# Mutations in a minibinder against an Activator of Hsp90 ATPase homologue

The target was the Activator of Hsp90 ATPase homologue 1/2-like C-terminal domain-containing protein from Micrococcaceae.

Target sequence: MDVIFSHAAPSEDDDRGGEGLPAHIHSVLVPVHADQAFEGFTDYLHLWWPLGVYSHFGSGSHISFSQGQMIEESEDGDQHLWGEIIDFEMSQRIVINFSLGMESAPSTRLEFTFAEAGTGTEVGLRHEGWARGSAGKAQYERYERWGEVIEYYARFMGAQL

Starting minibinder sequence: MTREEKLEILKRWAEEAEEFYEESDDPPDSVPFRINPNRGELYIVLIKDGFMYVDVFDVDDLR

The predicted pose of the binder on its target:
Amino acid sequence: MDVIFSHAAPSEDDDRGGEGLPAHIHSVLVPVHADQAFEGFTDYLHLWWPLGVYSHFGSGSHISFSQGQMIEESEDGDQHLWGEIIDFEMSQRIVINFSLGMESAPSTRLEFTFAEAGTGTEVGLRHEGWARGSAGKAQYERYERWGEVIEYYARFMGAQL
Amino acid sequence: MTREEKLEILKRWAEEAEEFYEESDDPPDSVPFRINPNRGELYIVLIKDGFMYVDVFDVDDLR
């Protein structure tokens, strides 16, 4: 006869936080071919990324893809890992296990796609994989500004927004 | 050179490049140049007919 006060039902917030929330989805059209859009996205990330929107070190830092990693480097040379590339298809797709370096939250799935669209390229963003509970709700809300980010990219690539 | 001096040089050359391309008989669709004053770099980015071309200039070579 073991009546144990060991059962604590998970709170509804813990079970249903971010899991039921939709992906963040954005797209822009840029006036270049897909291989050029991909190059501008990857090789020149440090030129267009809005540090005022998402950054660990802030102004003056340098964001790049290096050796399969998305890394921010401060002016002093300190490095902050934002995520790791987990799937890659040249000029078509990048999938990142993404945390922006937030150690208190599990990684999410951030996907960029590049598809020829007439004389340009449709560049898509899908961010999903929010944690359970309030942590996932926080992730979802933290990443509400992707629209601003992808507009900076589009302007860099010559889009008239 | 100070950061401010680097920035002034880089901005001047960016303006000259923009004017050069705008006055061309066959101008690019856009010239979204970028400056990195911490590294002393000017990127001239040309978008034309679906292609992107990038040139990088070091401020020490532009003085």

All structures and effects on binding were computed, not measured, and reflect how a structure prediction model judged each interface.

## L10M/N38Y/M52L

L10M/N38Y/M52L was a better predicted binder than the starting design and became the parent. In a binder loop, N38 had hydrogen-bonded to target E75 and the G60 backbone, whereas the larger Y38 lay against S59, G60 and E75. On binder strand 3, L52 kept methionine's backbone hydrogen bond to target Q36 and its packing with Y44 and M157, but lost E39 and G40. Binder Y43 also lost contact with Y44. Position 10, in the helix, stayed off the interface. The gain could not be assigned to any one mutation.

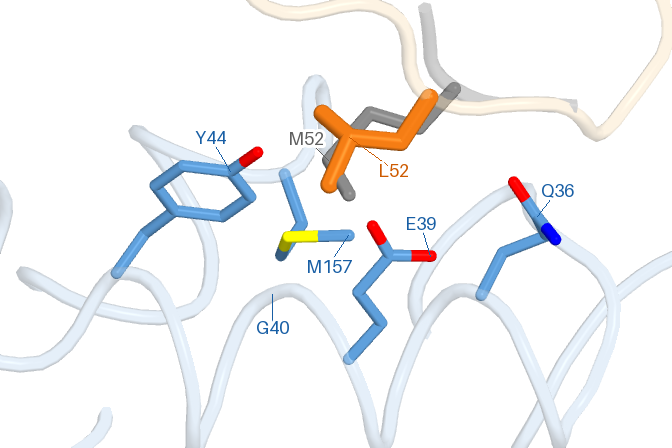
M52L, with the old side chain in gray, the new one in orange, and target Q36, E39, G40, Y44 and M157 in blue. Each close-up shows one of several predicted models, with close polar atoms joined by dashes; a bond that most other predictions lack is treated as absent in the text.

## R3P/F51V

Predicted binding was much weaker for R3P/F51V. Proline removed the salt bridge from R3, in the binder helix, to target E75. On strand 3, F51 had rested against target H33 and Q36, while the smaller valine only grazed V32 and Q36. The backbone hydrogen bond between binder G50 and target H33 disappeared, as did the contact of binder Y38 with S59, suggesting that two separate parts of the interface had loosened.

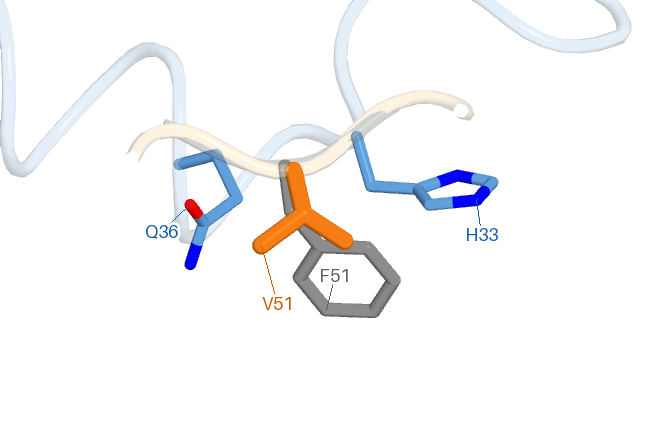
F51V beside target H33 and Q36.

## E19A/D26E/R63Q

E19A/D26E/R63Q ranked about level with the parent and was not kept. Neither helix position 19 nor loop positions 26 and 63 engaged the target consistently, before or after mutation, which probably explains the tolerance.

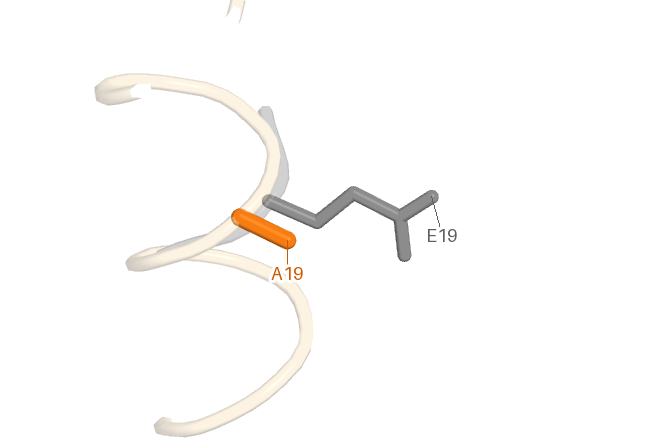
E19A, with no target residue near enough to be drawn.

## P32D/Y38D/F51V

The P32D/Y38D/F51V mutant ranked far lower, and the binder adopted a different pose. On strand 1, P32 had lightly touched target R155 and F156, whereas D32 brushed target L51 and S59. D38 gave up the tyrosine's packing and sat near target E73, where like charges would be expected to repel. V51 kept none of the phenylalanine's contacts.

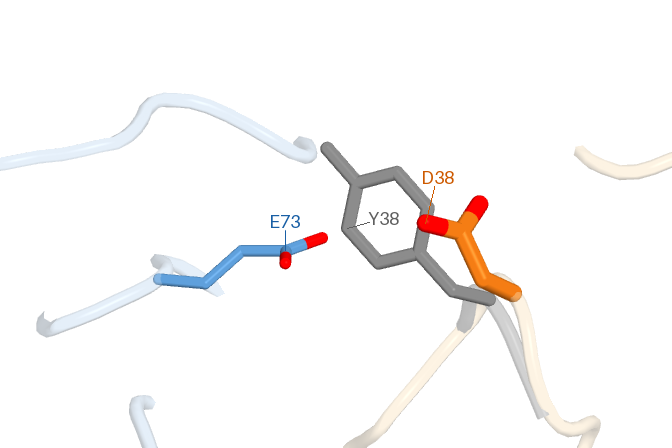
Y38D near target E73, with the old binder laid onto the new pose.

## R34M/R39L/I47M

R34M/R39L/I47M was predicted to impair binding severely. The mutant could not be placed reliably, leaving only the parent's contacts to interpret. There, R34 on strand 1 hydrogen-bonded to the backbone of target L47 and packed against L47 and F156. Loop residue R39 lay against target H62, and I47 on strand 2 against V32 and M157. A methionine side chain cannot donate arginine's hydrogen bond, one possible cause of the loss.

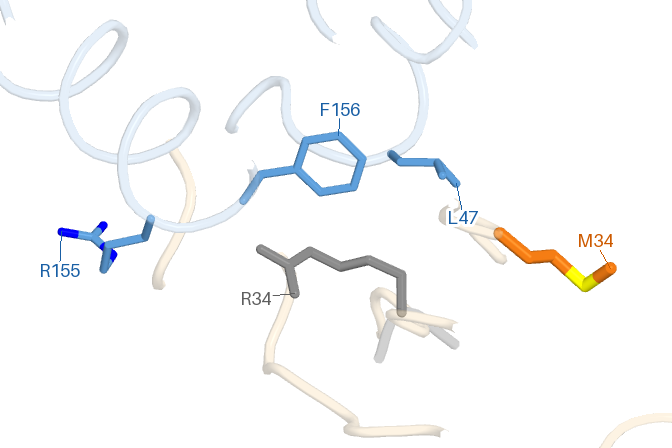
R34M laid onto the parent's pose, with target L47, R155 and F156.

## P32Y/Y43L/V54I

P32Y/Y43L/V54I was a much poorer predicted binder, with no dependable pose. Leucine removed the hydroxyl of Y43, a strand 2 residue that had hydrogen-bonded to target H46 and contacted L47. The other mutations added bulk where P32 had skimmed target F156 and where V54, on strand 3, had met Y44. Crowding was plausible but could not be separated from the change at 43.

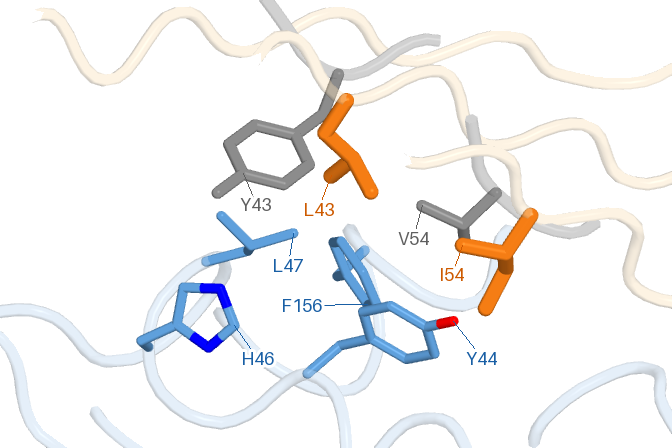
Y43L and V54I with target Y44, H46, L47 and F156.

## P32L/Y43I

P32L/Y43I was predicted to improve binding and was carried forward. L32 packed against target F156, which proline had hardly reached, pairing an aliphatic side chain with an aromatic ring. I43 retained contact with target L47 without the H46 hydrogen bond, so that bond appeared dispensable. Binder V56 gained contact with L47, while R34 lost its packing with L47 and F156, and Y38 with E75. Better hydrophobic coverage may have outweighed these losses.

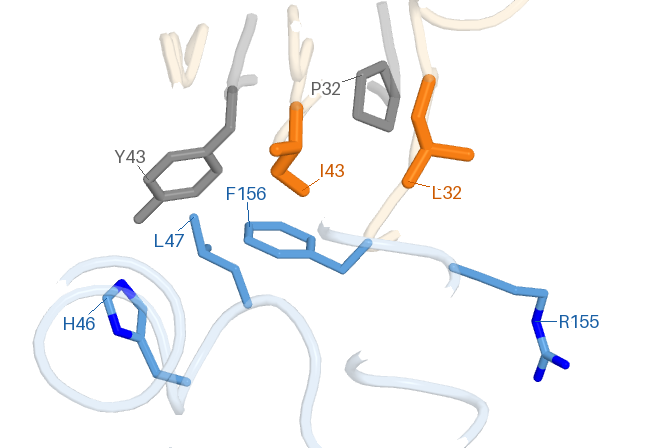
Y43I and P32L with target H46, L47, R155 and F156.

## R39A/F51D/L52I

Against the new parent, R39A/F51D/L52I ranked far lower, and its placement was uncertain. Alanine truncated R39, which in this parent contacted target H62 and hydrogen-bonded to the G60 backbone. Aspartate put a charge where the F51 ring had covered target H33 and Q36. Isoleucine kept position 52 hydrophobic, although its branching may have fitted target Y44 and M157 less well.

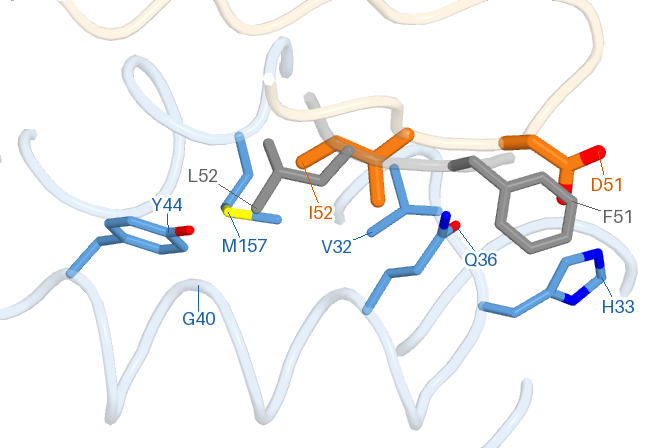
L52I and F51D among target V32, H33, Q36, G40, Y44 and M157.

## L32S/L52R

With L32S/L52R, predicted binding fell sharply and no reliable pose emerged. Both leucines had covered largely nonpolar target side chains, F156 for L32 and Y44 and M157 for L52. Serine offers little surface for such packing, and arginine would probably have brought an unfavorable charge against that patch.

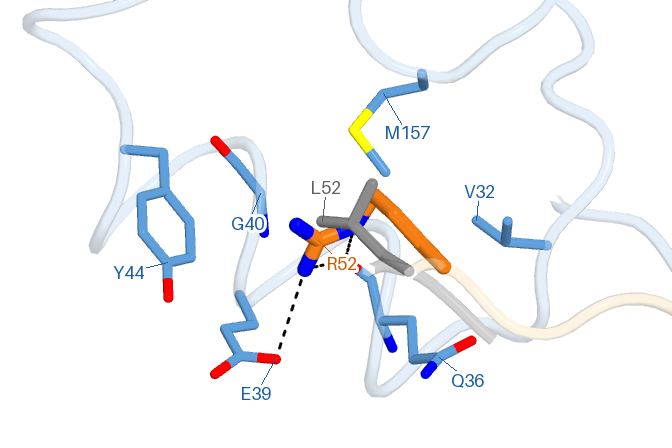
L52R with target V32, Q36, E39, G40, Y44 and M157.

## F51M/V54F

F51M/V54F gave a far poorer predicted binder that could not be docked with confidence. Both strand 3 positions stayed hydrophobic, pointing to shape as the likely problem. Flexible methionine replaced the flat ring against target H33 and Q36, and phenylalanine may have been too large for the space V54 occupied beside target Y44.

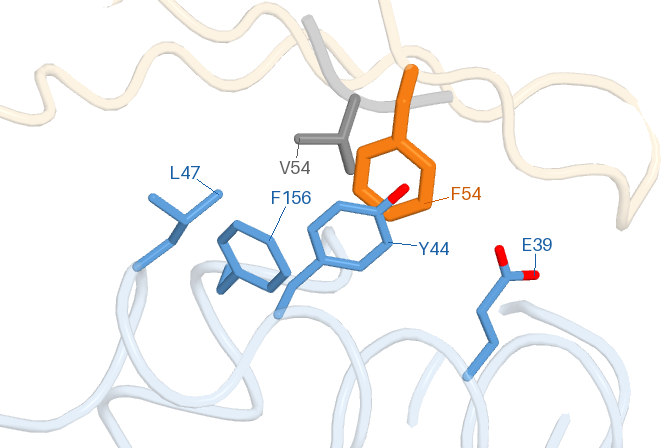
V54F near target E39, Y44, L47 and F156.

## Y38R/V45A/I47L

Y38R/V45A/I47L ranked far below the parent and lacked a trustworthy pose. Arginine replaced the ring that had lain along target S59 and G60. On strand 2, V45A shortened a side chain touching target F156, and I47L altered the branching of one touching V32 and M157. These changes may have loosened the hydrophobic fit, though their separate effects were unresolved.

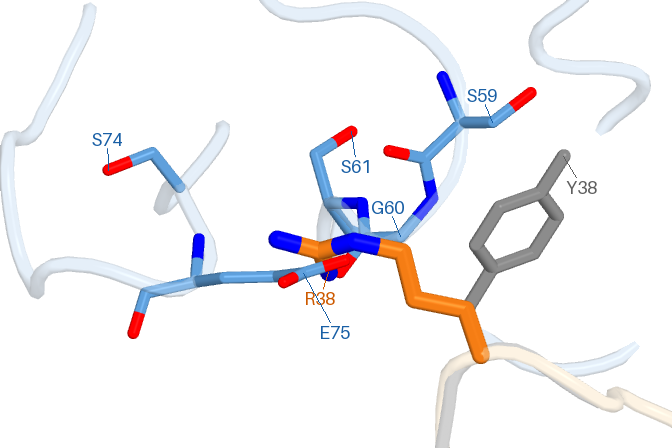
Y38R laid onto the parent's pose, near target S59, G60, S61, S74 and E75.

## E8A/R34K/I43Y

Predicted binding was stronger for E8A/R34K/I43Y, which became the parent. R34 had been making only glancing contacts with target L47, W48, Y152 and F156. K34 packed against L47 and hydrogen-bonded to its backbone, a role suited to lysine's aliphatic stem and terminal amine. The restored Y43 contacted L47, as isoleucine had, and helix position 8 stayed off the target. Elsewhere, binder R3 and Y38 regained their salt bridge and packing, respectively, with target E75, while V56 left L47. No single mutation could be credited.

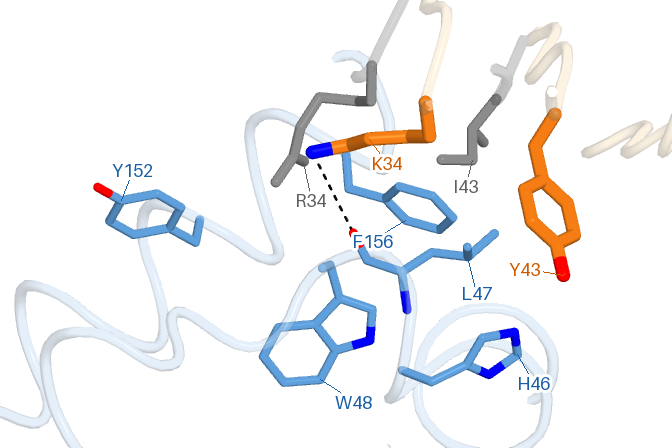
R34K and I43Y with target H46, L47, W48, Y152 and F156.

## R3K/F51Q/L52E

R3K/F51Q/L52E was predicted to weaken binding greatly, and its pose was unresolved. Lysine preserved the charge that R3 had paired with target E75, so the strand 3 mutations were the likelier causes. Glutamine removed the ring beside target H33 and Q36, and glutamate introduced a carboxylate where L52 had nestled against Y44 and M157.

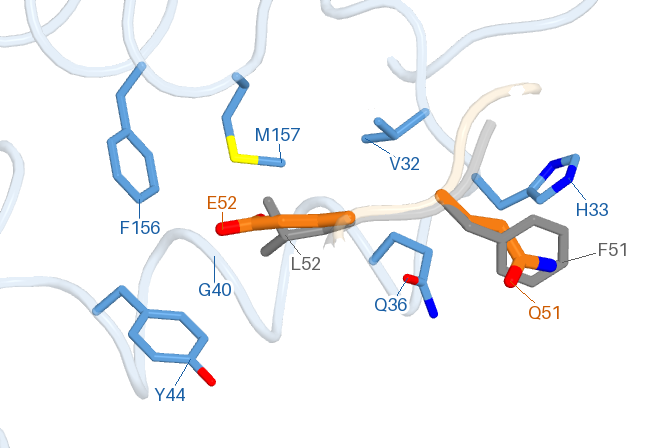
L52E and F51Q laid onto the parent's pose, with target residues including H33, Q36, Y44 and M157.

## L52Y/V54K

The L52Y/V54K mutant ranked much lower and had no credible placement. In the parent, L52 and V54 both contacted target Y44, with L52 also reaching M157. A bulky ring and a long, charged side chain may each have been a poor match for a surface that accommodated compact aliphatic residues.

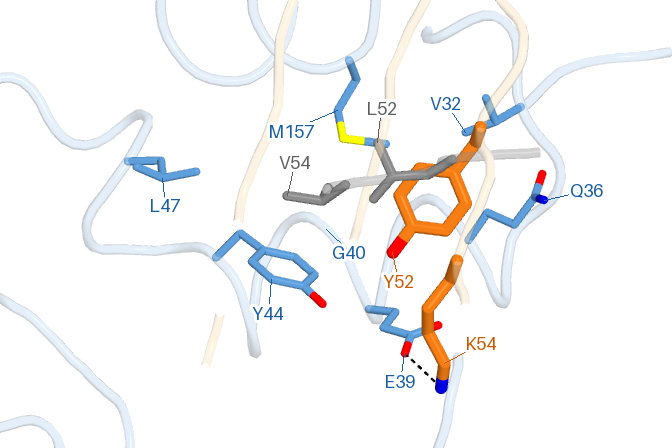
L52Y and V54K with target residues including Q36, Y44, L47 and M157.

## E23G/S30H

E23G/S30H left predicted binding essentially unchanged, and the parent was retained. On strand 1, S30 had only brushed target G158, whereas H30 packed against it and hydrogen-bonded to the backbones of R155 and F156. Binder Y43 also regained its hydrogen bond to H46. Helix position 23 made no lasting target contact. The added contacts did not explain the unchanged rank.

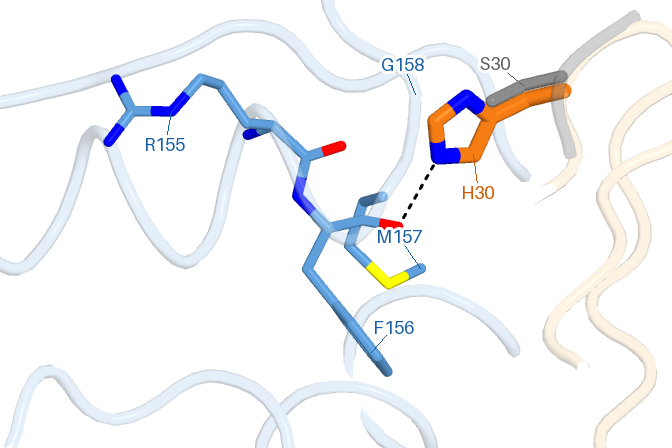
S30H beside target R155, F156, M157 and G158.

## S30H/F51V

S30H/F51V ranked about the same as the parent and was not adopted. H30 lay against target G158 and hydrogen-bonded to the backbones of R155, F156 and G158. V51 lost target H33 and scarcely reached Q36, and the backbone bond from binder G50 to H33 was again absent. The F51 ring was therefore not essential here. H30 may have offset its loss, or the accompanying mutations may have driven the earlier declines of F51V mutants.

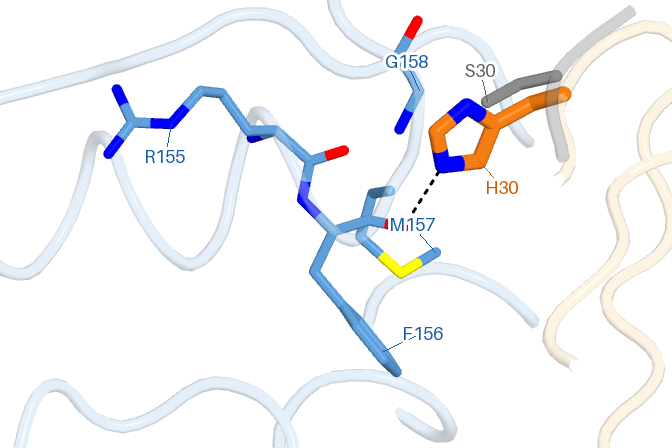
S30H and the target segment from R155 to G158.

## R3V/K34R/V54M

R3V/K34R/V54M was a much poorer predicted binder, with an indeterminate pose. Valine could not maintain R3's salt bridge to target E75, and methionine lengthened the side chain facing target Y44. K34R changed the hydrogen-bond donor to the L47 backbone, but earlier parents had carried arginine there, making the other mutations more likely causes.

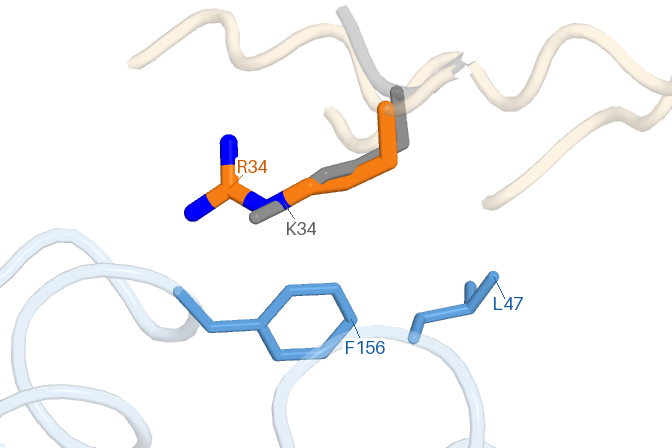
K34R with target L47 and F156.

## S30H/V56T/F57I

No appreciable change in binding was predicted for S30H/V56T/F57I, and it was not carried forward. H30 again covered target G158, this time hydrogen-bonding to the F156 backbone. Strand 3 positions 56 and 57 had no persistent target contact in either design. Histidine at 30 had thus repeatedly added contacts without a higher rank.

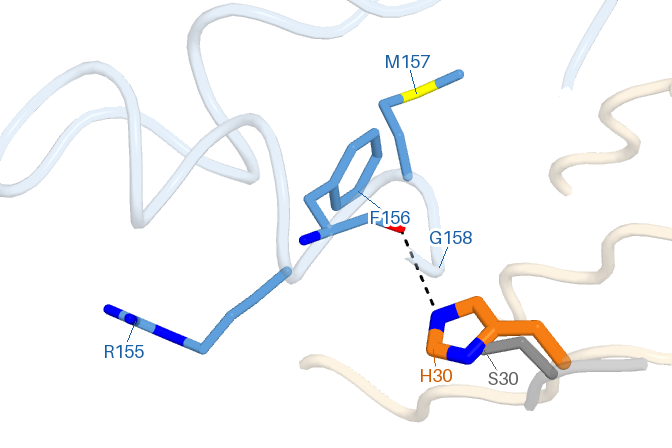
S30H next to target R155, F156, M157 and G158.

## I47F/L52Y/V54W

I47F/L52Y/V54W ranked far lower and yielded no convincing complex. I47 had fitted against target V32 and M157, L52 against Y44 and M157, and V54 against Y44. Replacing them all with large aromatic residues probably overfilled the space between the binder's strands and the target.

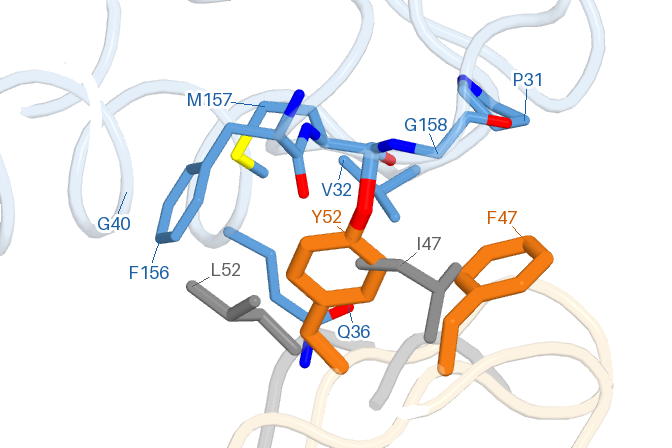
L52Y and I47F with target residues including P31, V32, Q36, F156 and M157.

## Final design and target preferences

The best design was the parent produced by E8A/R34K/I43Y. It ranked far above the starting design and differed from it by E8A/L10M/P32L/R34K/N38Y/M52L, position 43 having returned to tyrosine. Its interface was predicted with confidence.

Final sequence: MTREEKLAIMKRWAEEAEEFYEESDDPPDSVLFKINPYRGELYIVLIKDGFLYVDVFDVDDLR

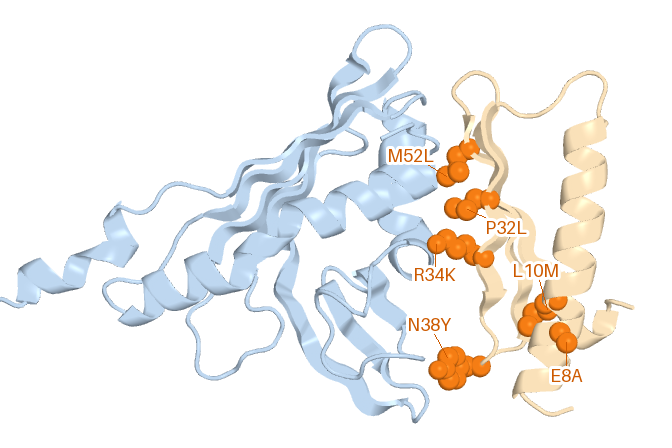
The final complex, with the target in pale blue, the binder in pale orange and side chains that differ from the start as orange spheres.

The predictions favored small to medium aliphatic side chains across the binder's strands: L32 and V45 against target F156, I47 against V32 and M157, L52 against Y44 and M157, and V54 against Y44. Beside this patch, the backbones of binder G50 and L52 hydrogen-bonded to target H33 and Q36, with F51 packed alongside. Target L47 was served by Y43 and by a long hydrogen-bond donor at 34, lysine in the best design. Aromatic Y38 covered target S59, G60 and E75, and positively charged R3 paired with E75.

Because mutations always came in groups, preferences at single positions remained inferences. The predictions argued against charge or aromatic bulk at 52, small polar or acidic residues at 32, and replacing R3, I47 or V54, since every such mutant ranked far lower. Histidine at 30 and changes away from the interface were tolerated without a clear benefit of their own. Above all, the predictions favored a closely fitted hydrophobic face with its flanking polar contacts intact.